Student: The target is glutaminase (glsA) from Synechocystis sp.

Target sequence: MGIGVNSDPKVVHHQSIPKPNAMAIANYRAITTKQWQTWVEAARLQALNGKLPQYIPQLSLVDPGNFALDIGDQNGIIYEAGDTDLTFSLMSVVKPFLWLYILHHRGWQWAEQKVGDRPSHLPFNSVEQLEQDGGYPRNTMVNSGAICLAGHIPGATIEQRCENFLTWLNHTAQCQLWLDQELLASVHSLPNPRNLAIAHLLAAKGYVEDATLALETYNQLCCLSGCLKDLFKLGLMLQCPQPPLQPDTTARVKATMAKAGLYEMSEAFFRRTGFICKSGVSGLILACLPAPSPTIFACYSPPLNEEGNPVAPLALLEFLAEFTSRN

Starting nanobody: EVQLVESGGGLVQPGGSLRLSCAASGFTFSHYGMAWYRQAPGKGRELVAVIYSGGSASYADSVKGRFTISRDNAKNTLYLQMNSLRPEDTAVYYCSMSTKDSVGSVTKNWGQGTLVTVSS

Predicted structure:
Amino acid sequence: MGIGVNSDPKVVHHQSIPKPNAMAIANYRAITTKQWQTWVEAARLQALNGKLPQYIPQLSLVDPGNFALDIGDQNGIIYEAGDTDLTFSLMSVVKPFLWLYILHHRGWQWAEQKVGDRPSHLPFNSVEQLEQDGGYPRNTMVNSGAICLAGHIPGATIEQRCENFLTWLNHTAQCQLWLDQELLASVHSLPNPRNLAIAHLLAAKGYVEDATLALETYNQLCCLSGCLKDLFKLGLMLQCPQPPLQPDTTARVKATMAKAGLYEMSEAFFRRTGFICKSGVSGLILACLPAPSPTIFACYSPPLNEEGNPVAPLALLEFLAEFTSRN
Amino acid sequence: EVQLVESGGGLVQPGGSLRLSCAASGFTFSHYGMAWYRQAPGKGRELVAVIYSGGSASYADSVKGRFTISRDNAKNTLYLQMNSLRPEDTAVYYCSMSTKDSVGSVTKNWGQGTLVTVSS
């Protein structure tokens, strides 16, 4: 029975978010190098108003001036800037790929019993939201959903579970991600009482079997690290899935990102721009852009705004949105 | 309206030290990153150091280890401690920050500058 495909005509059950204006689609290859340079300079000036996260010591030590940008499609890079050899952790950017993994291996019917696909009314790490919903996580882009799914990765040990996920992701996306052991130690060096409370509530309500297992697996997945090329390839996998990945599966992941990938601003931003995004606290935005060919935006810039979204990558997406809306 | 007023420039011998100050008003100082730029005779303005709103700092390669940018949010003041000064540090030094209006346009704000001369 888990083989059944959703019977929607062409589009999966993601129609709860209005579609973007189709006339916003643009040819990103028409943007000149000088225009890109101007936008990058302006975006990086705005990043001066951002902050590094204080709650993960290893992330607070990075050079806030680090920057890397790739935009392109399956035919290659359209524009590239900064130091593309810089490495970073995925942090919350891993969440779409955890969702993809679970949907691919367990199927939608199983997955919807564990996690919803609706936006959250409270912050991404809210214990109160999870309590109000009886332990059923709102979606996979918030911590409760991600911790819940991490608790369901198969394996005999935490290490085997993490290795199974990592090996699958690297093979499927053609990436060279690795578990950053020093970052993991840094994550472990400070308590995270909100995530601990979330894991215990999930276990108490029967959504995970073992709170510690779920939380530790989640922590390790957040410490998977790579470079800009890996991030771009992850975007390609979402936009241009290859067998055995089904297009319906990646479409479900993108629909969740549109609802919840940028915290509280997710739905409004998607409705205005058509950009499907996931941000991470290390300074990442991965975005799927509408275009004549599926387009990927991958950007690294550590300073964050008050909501936890990276300042420079978000500013660049705003410039691109303005370009597509006129122009 | 943003006002930035630099002070502390002067004449100093090579190897000496100076501390520049920038008094700021017209905005919520603690919410903004700040920068020092300099302009040597016949050259364009170049970035010297930045301090992010969260307190992290970054420096041009030419001044790393010799200059320290800092801020005092209680006094709305930006500082640049310049040690081991060299003749090539001679320039007008400018304090800068960027604001964004309600429609998203970015304006870079400058002070009038303070002259630093390093010579024997």

Tutor: All structures and binding outcomes here come from computation rather than measurement.

Student: Numbering each chain sequentially, what does the nanobody mutation Val50Phe do in CDR2?

Tutor: Val50's contacts are unknown, because the starting design has no reliable placement on the target. Phenylalanine probably ranks lower. Its placement is also uncertain, so contacts offer no explanation.

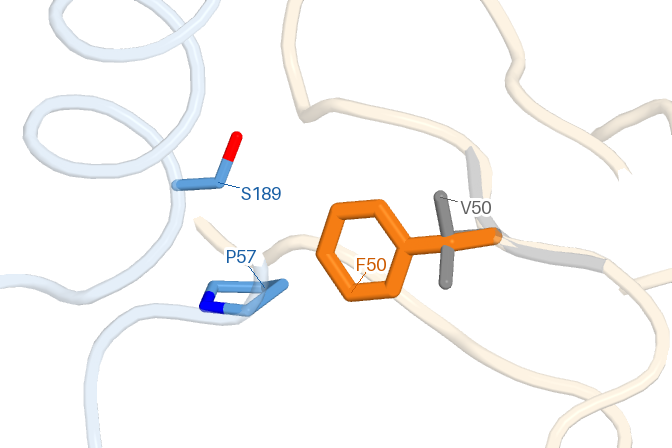
Val50Phe with target Pro57 and Ser189, the old binder overlaid on the new pose (old side chain gray, new orange, target blue). Dashes in these pictures mark polar contacts in a single prediction; the text follows the consensus of the predictions, so the two can differ.

Student: And Val50Met?

Tutor: Against the same start, computed binding is about level. Met50 rests against target Leu48, but valine stays.

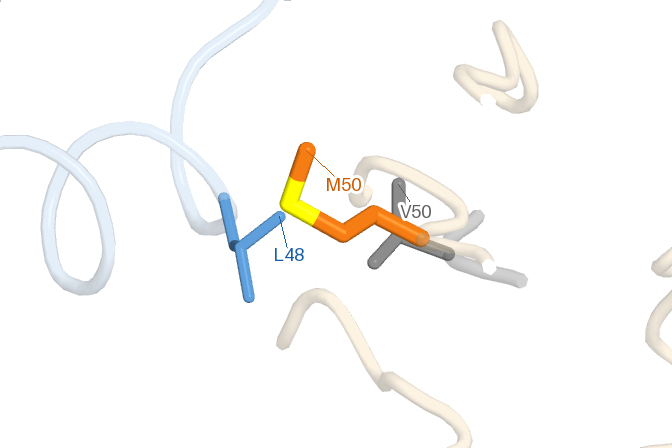
Val50Met with target Leu48.

Student: What about Val50Ala?

Tutor: Computed binding goes up sharply, making this the working design. Ala50 only grazes target Leu48. Since valine, methionine and phenylalanine are all larger, a small side chain probably gives the nanobody room to settle.

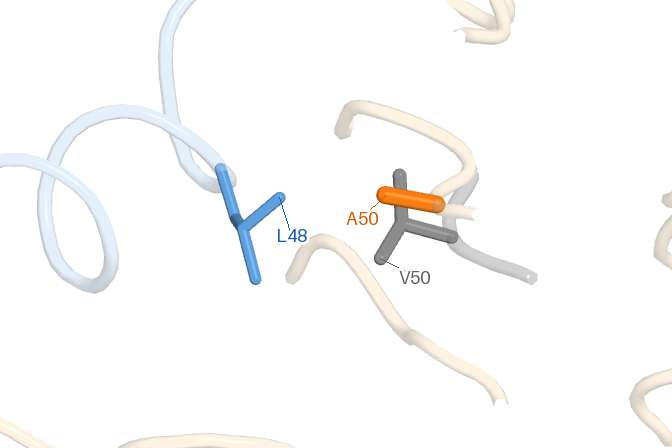
Val50Ala with target Leu48.

Student: How does Ser58Ile in CDR2 fare with Ser98Met and Lys108Ile in CDR3?

Tutor: Ser58 lies against target Pro64, Ser98 brushes target Leu45 and Asn49, and Lys108 leans on that leucine. This trial ranks lower. Met98 engages target Leu45, Gln46 and Asn49, but neither isoleucine holds a contact, which may outweigh that gain.

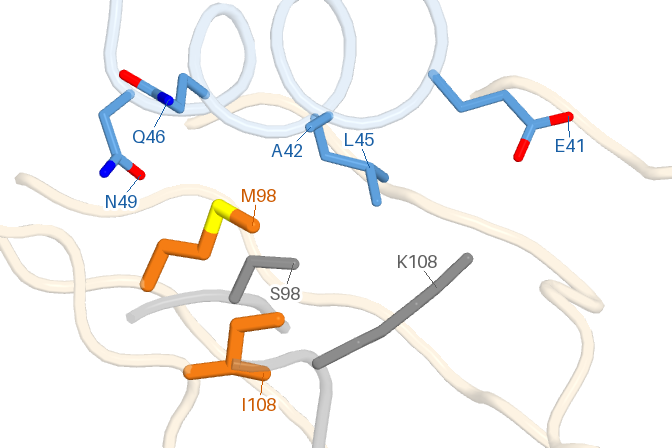
Ser98Met and Lys108Ile with target Leu45, Gln46 and Asn49.

Student: What of Gly33Leu, Ser56Met and Lys108Ala?

Tutor: In CDR1, Gly33's backbone hydrogen-bonds to target Asn49. Ser56 in CDR2 meets target Leu52 and Pro64, and Lys108 meets target Leu45. Computed binding goes down steeply, and no reliable placement remains. Leucine might crowd the backbone bond, but no mutation can be singled out.

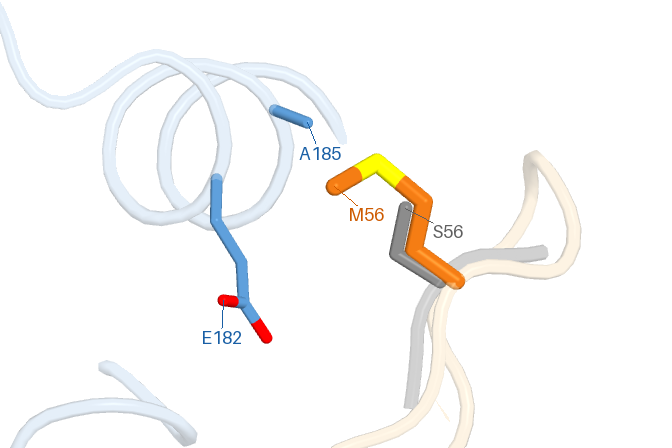
Ser56Met with target Glu182 and Ala185, the old binder overlaid on the new pose.

Student: And Tyr32Gln, Ser53Tyr and Gly104Thr, one per CDR?

Tutor: Tyr32 skims target Asn49, Ser53 hydrogen-bonds to the target backbone at Leu48, Asn49 and Gly50, and Gly104 has no lasting partner. The ranking hardly moves. Tyr53 keeps only the Leu48 bond but reaches target Lys51, while Thr104 bonds to target Glu322. Gains and losses may cancel.

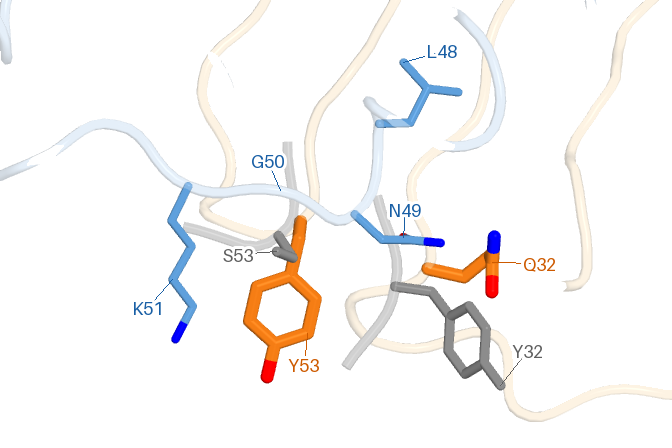
Ser53Tyr and Tyr32Gln with target Leu48 through Lys51.

Student: What happens with Ser105Glu, Lys108Val and Asn109Tyr in CDR3?

Tutor: Of the old residues, only Lys108 has a steady partner, target Leu45. This variant is expected to be a much stronger binder and becomes the working design. The pose shifts: Val108 nestles against target Val5, Ala42 and Leu45, and framework Arg45 forms a salt bridge with target Glu41. Glu105 grazes target His13, and Tyr109 holds no contact. Valine plausibly suits that nonpolar patch, though its effect is not isolated.

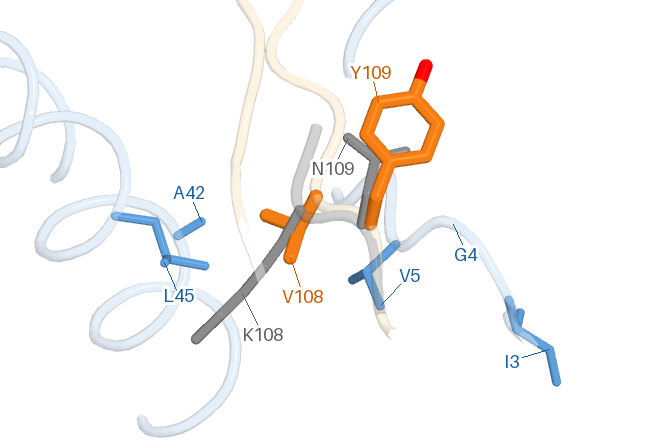
Lys108Val and Asn109Tyr with target Val5, Ala42 and Leu45, the old binder overlaid on the new pose.

Student: How about Met34Val in CDR1, with Ser96Asn and Glu105Val in CDR3?

Tutor: Met34 and Glu105 lightly touch target Leu48 and His13 respectively, while Ser96 sits against target Leu45. The set is predicted to diminish binding. Neither valine holds a contact, and Asn96 only skims target Leu45 and Leu48. The shifted pose loses the Arg45 salt bridge and binder Tyr52's bond to target Pro64, possibly explaining the drop.

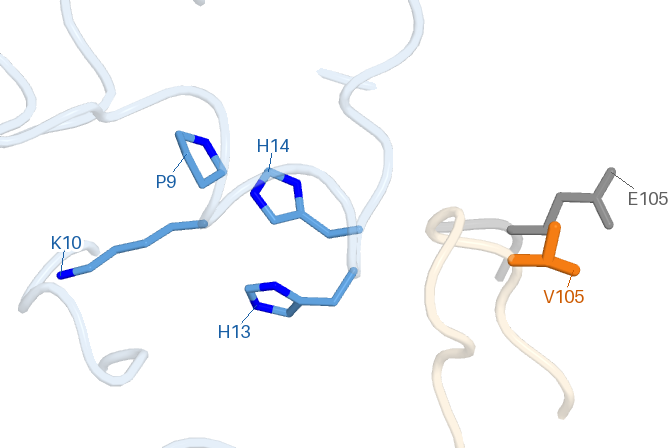
Glu105Val with target Pro9, Lys10, His13 and His14.

Student: Suppose Met34Val comes with Glu105Phe and Thr107His instead?

Tutor: Met34 and Glu105 have those same light contacts, and Thr107 has no stable partner. Computed binding is essentially unchanged. Phe105 and His107 spread along the target from Lys10 to Gln15, while binder Lys64 loses its salt bridge to target Asp63. More contact need not mean a better prediction.

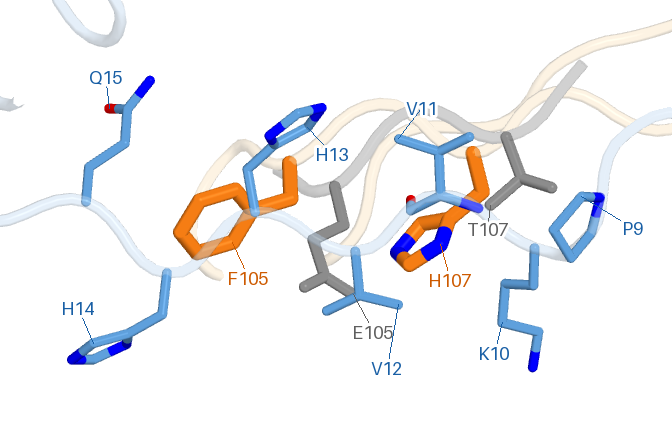
Glu105Phe and Thr107His with target Pro9 through Gln15.

Student: What do Ser96Trp, Lys100Leu and Val108Asn do in CDR3?

Tutor: Ser96 meets target Leu45, Lys100 brushes target Gln46, and Val108 covers the nonpolar patch. A weaker binder is expected. In a different pose, Trp96 lies against target Leu45 and Leu48, and Leu100 against target Gln46 and Ala315, but Asn108 disengages. Asparagine may be too polar for the patch, or tryptophan's bulk may displace the nanobody.

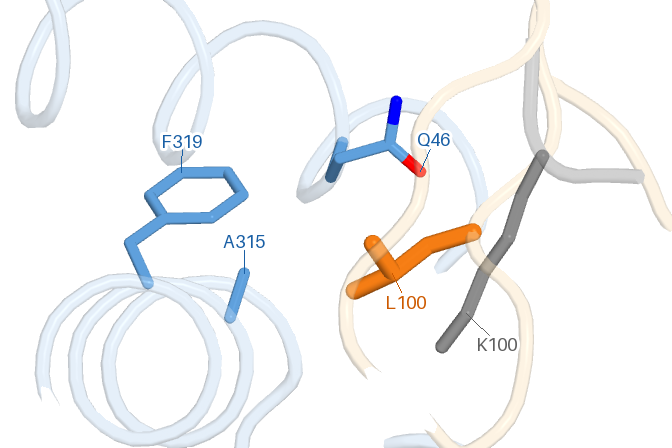
Lys100Leu with target Gln46, Ala315 and Phe319.

Student: And Ala57Tyr in CDR2, with Ser96Gly and Lys100Arg?

Tutor: Ala57 grazes target Pro64, while Ser96 and Lys100 touch target Leu45 and Gln46 as before. This trial ranks slightly higher and becomes the working design. Arg100 hydrogen-bonds to target Gln46, and in the shifted pose binder Ser58 bonds to target Asp63. Tyr57 and Gly96 make only faint contacts. The added bonds may help, but the mutations share the credit.

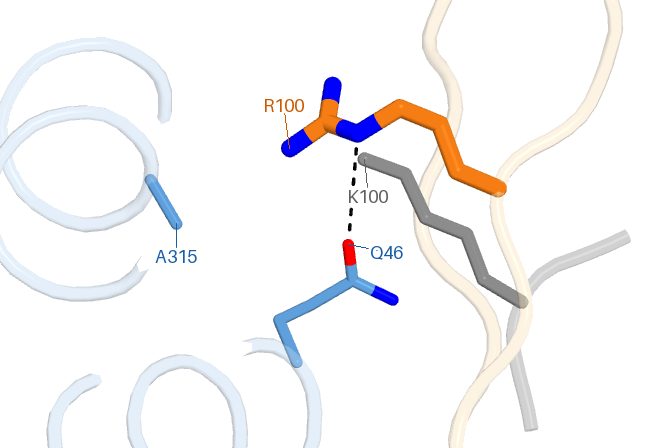
Lys100Arg with target Gln46 and Ala315.

Student: What about Ser53Met and Ser58Asn?

Tutor: Ser53 hydrogen-bonds to target Leu48 and Asn49, and Ser58 to target Asp63 and Gly65. The ranking is about the same. Of those bonds, only the backbone link to Leu48 survives. New contacts from binder Glu105 and Thr107 to target His14 and Val11 may compensate.

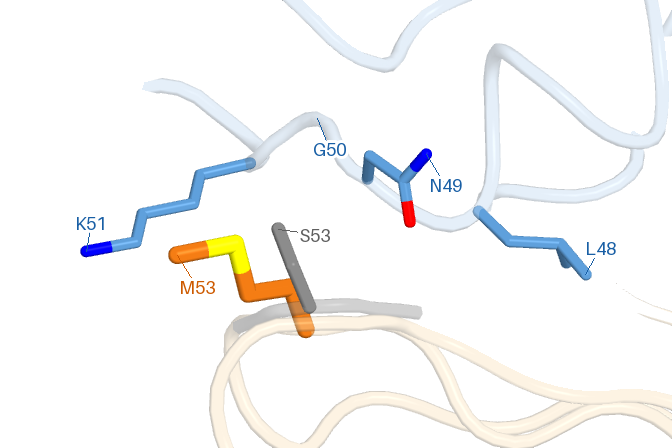
Ser53Met with target Leu48 through Lys51.

Student: And Gly54Glu, Ser58His and Thr99Ser?

Tutor: Gly54 skims target Gly50 and Lys51, Ser58 has those same bonds, and Thr99's backbone bonds to target Gln46. Computed binding holds roughly steady. His58 still bonds to target Asp63, Ser99 keeps the backbone bond, and Glu54 hardly engages, so the swaps seem to preserve similar roles.

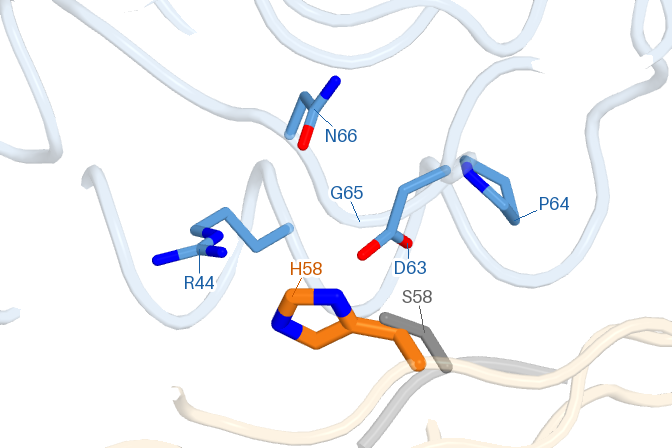
Ser58His with target Asp63, Pro64 and Gly65.

Student: What does Arg100Phe do alone?

Tutor: Arg100 hydrogen-bonds to target Gln46. Computed binding goes down slightly. The pose shifts, and Phe100 finds no lasting partner. Its ring cannot replace arginine's hydrogen bond, which likely contributes.

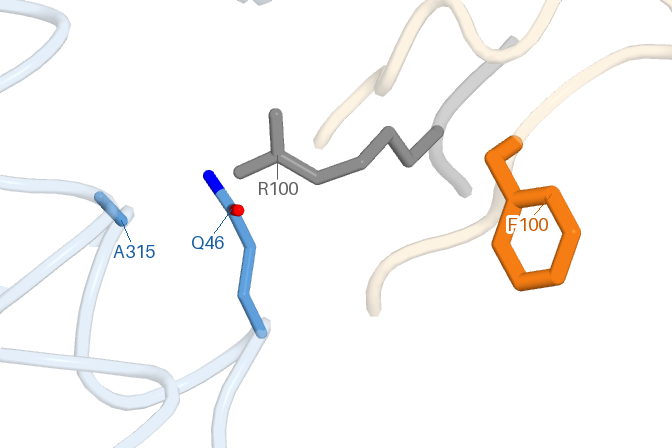
Arg100Phe with target Gln46 and Ala315.

Student: Which design ranks highest overall?

Tutor: The one carrying Val50Ala, Ala57Tyr, Ser96Gly, Lys100Arg, Ser105Glu, Lys108Val and Asn109Tyr. It has a confidently modelled interface and is expected to be a far stronger binder than the start.

Its sequence: EVQLVESGGGLVQPGGSLRLSCAASGFTFSHYGMAWYRQAPGKGRELVAAIYSGGSYSYADSVKGRFTISRDNAKNTLYLQMNSLRPEDTAVYYCGMSTRDSVGEVTVYWGQGTLVTVSS

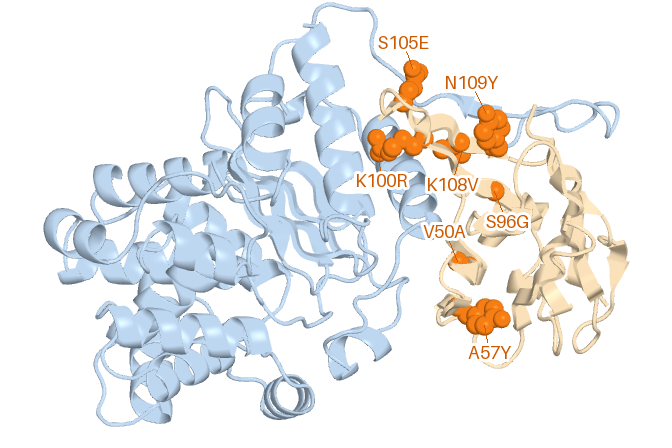
The final complex, with the target pale blue, the binder pale orange and side chains differing from the start as orange spheres.

Student: So what does this target want from a binder?

Tutor: The predictions favor nonpolar cover for the target helix around Ala42 and Leu45, supplied by binder Val108 and framework Tyr37 and Trp110. They also favor polar partners along that helix: binder Arg45 for target Glu41, and Ser98, Arg100 and the Gly33 and Thr99 backbones for target Gln46 and Asn49.

In CDR2, aromatic Tyr52 spans target Ala47, Leu48, Pro64 and Pro303, position 53 bonds to target Leu48 through its backbone, and a polar residue at 58 suits target Asp63. The clearest single preference is for a small side chain at binder position 50.

The predictions argue against bulk there and, mildly, against phenylalanine at 100. Asparagine at 108, tryptophan at 96 and enlarging 33 or 56 also look risky, though that evidence comes only from combined mutations.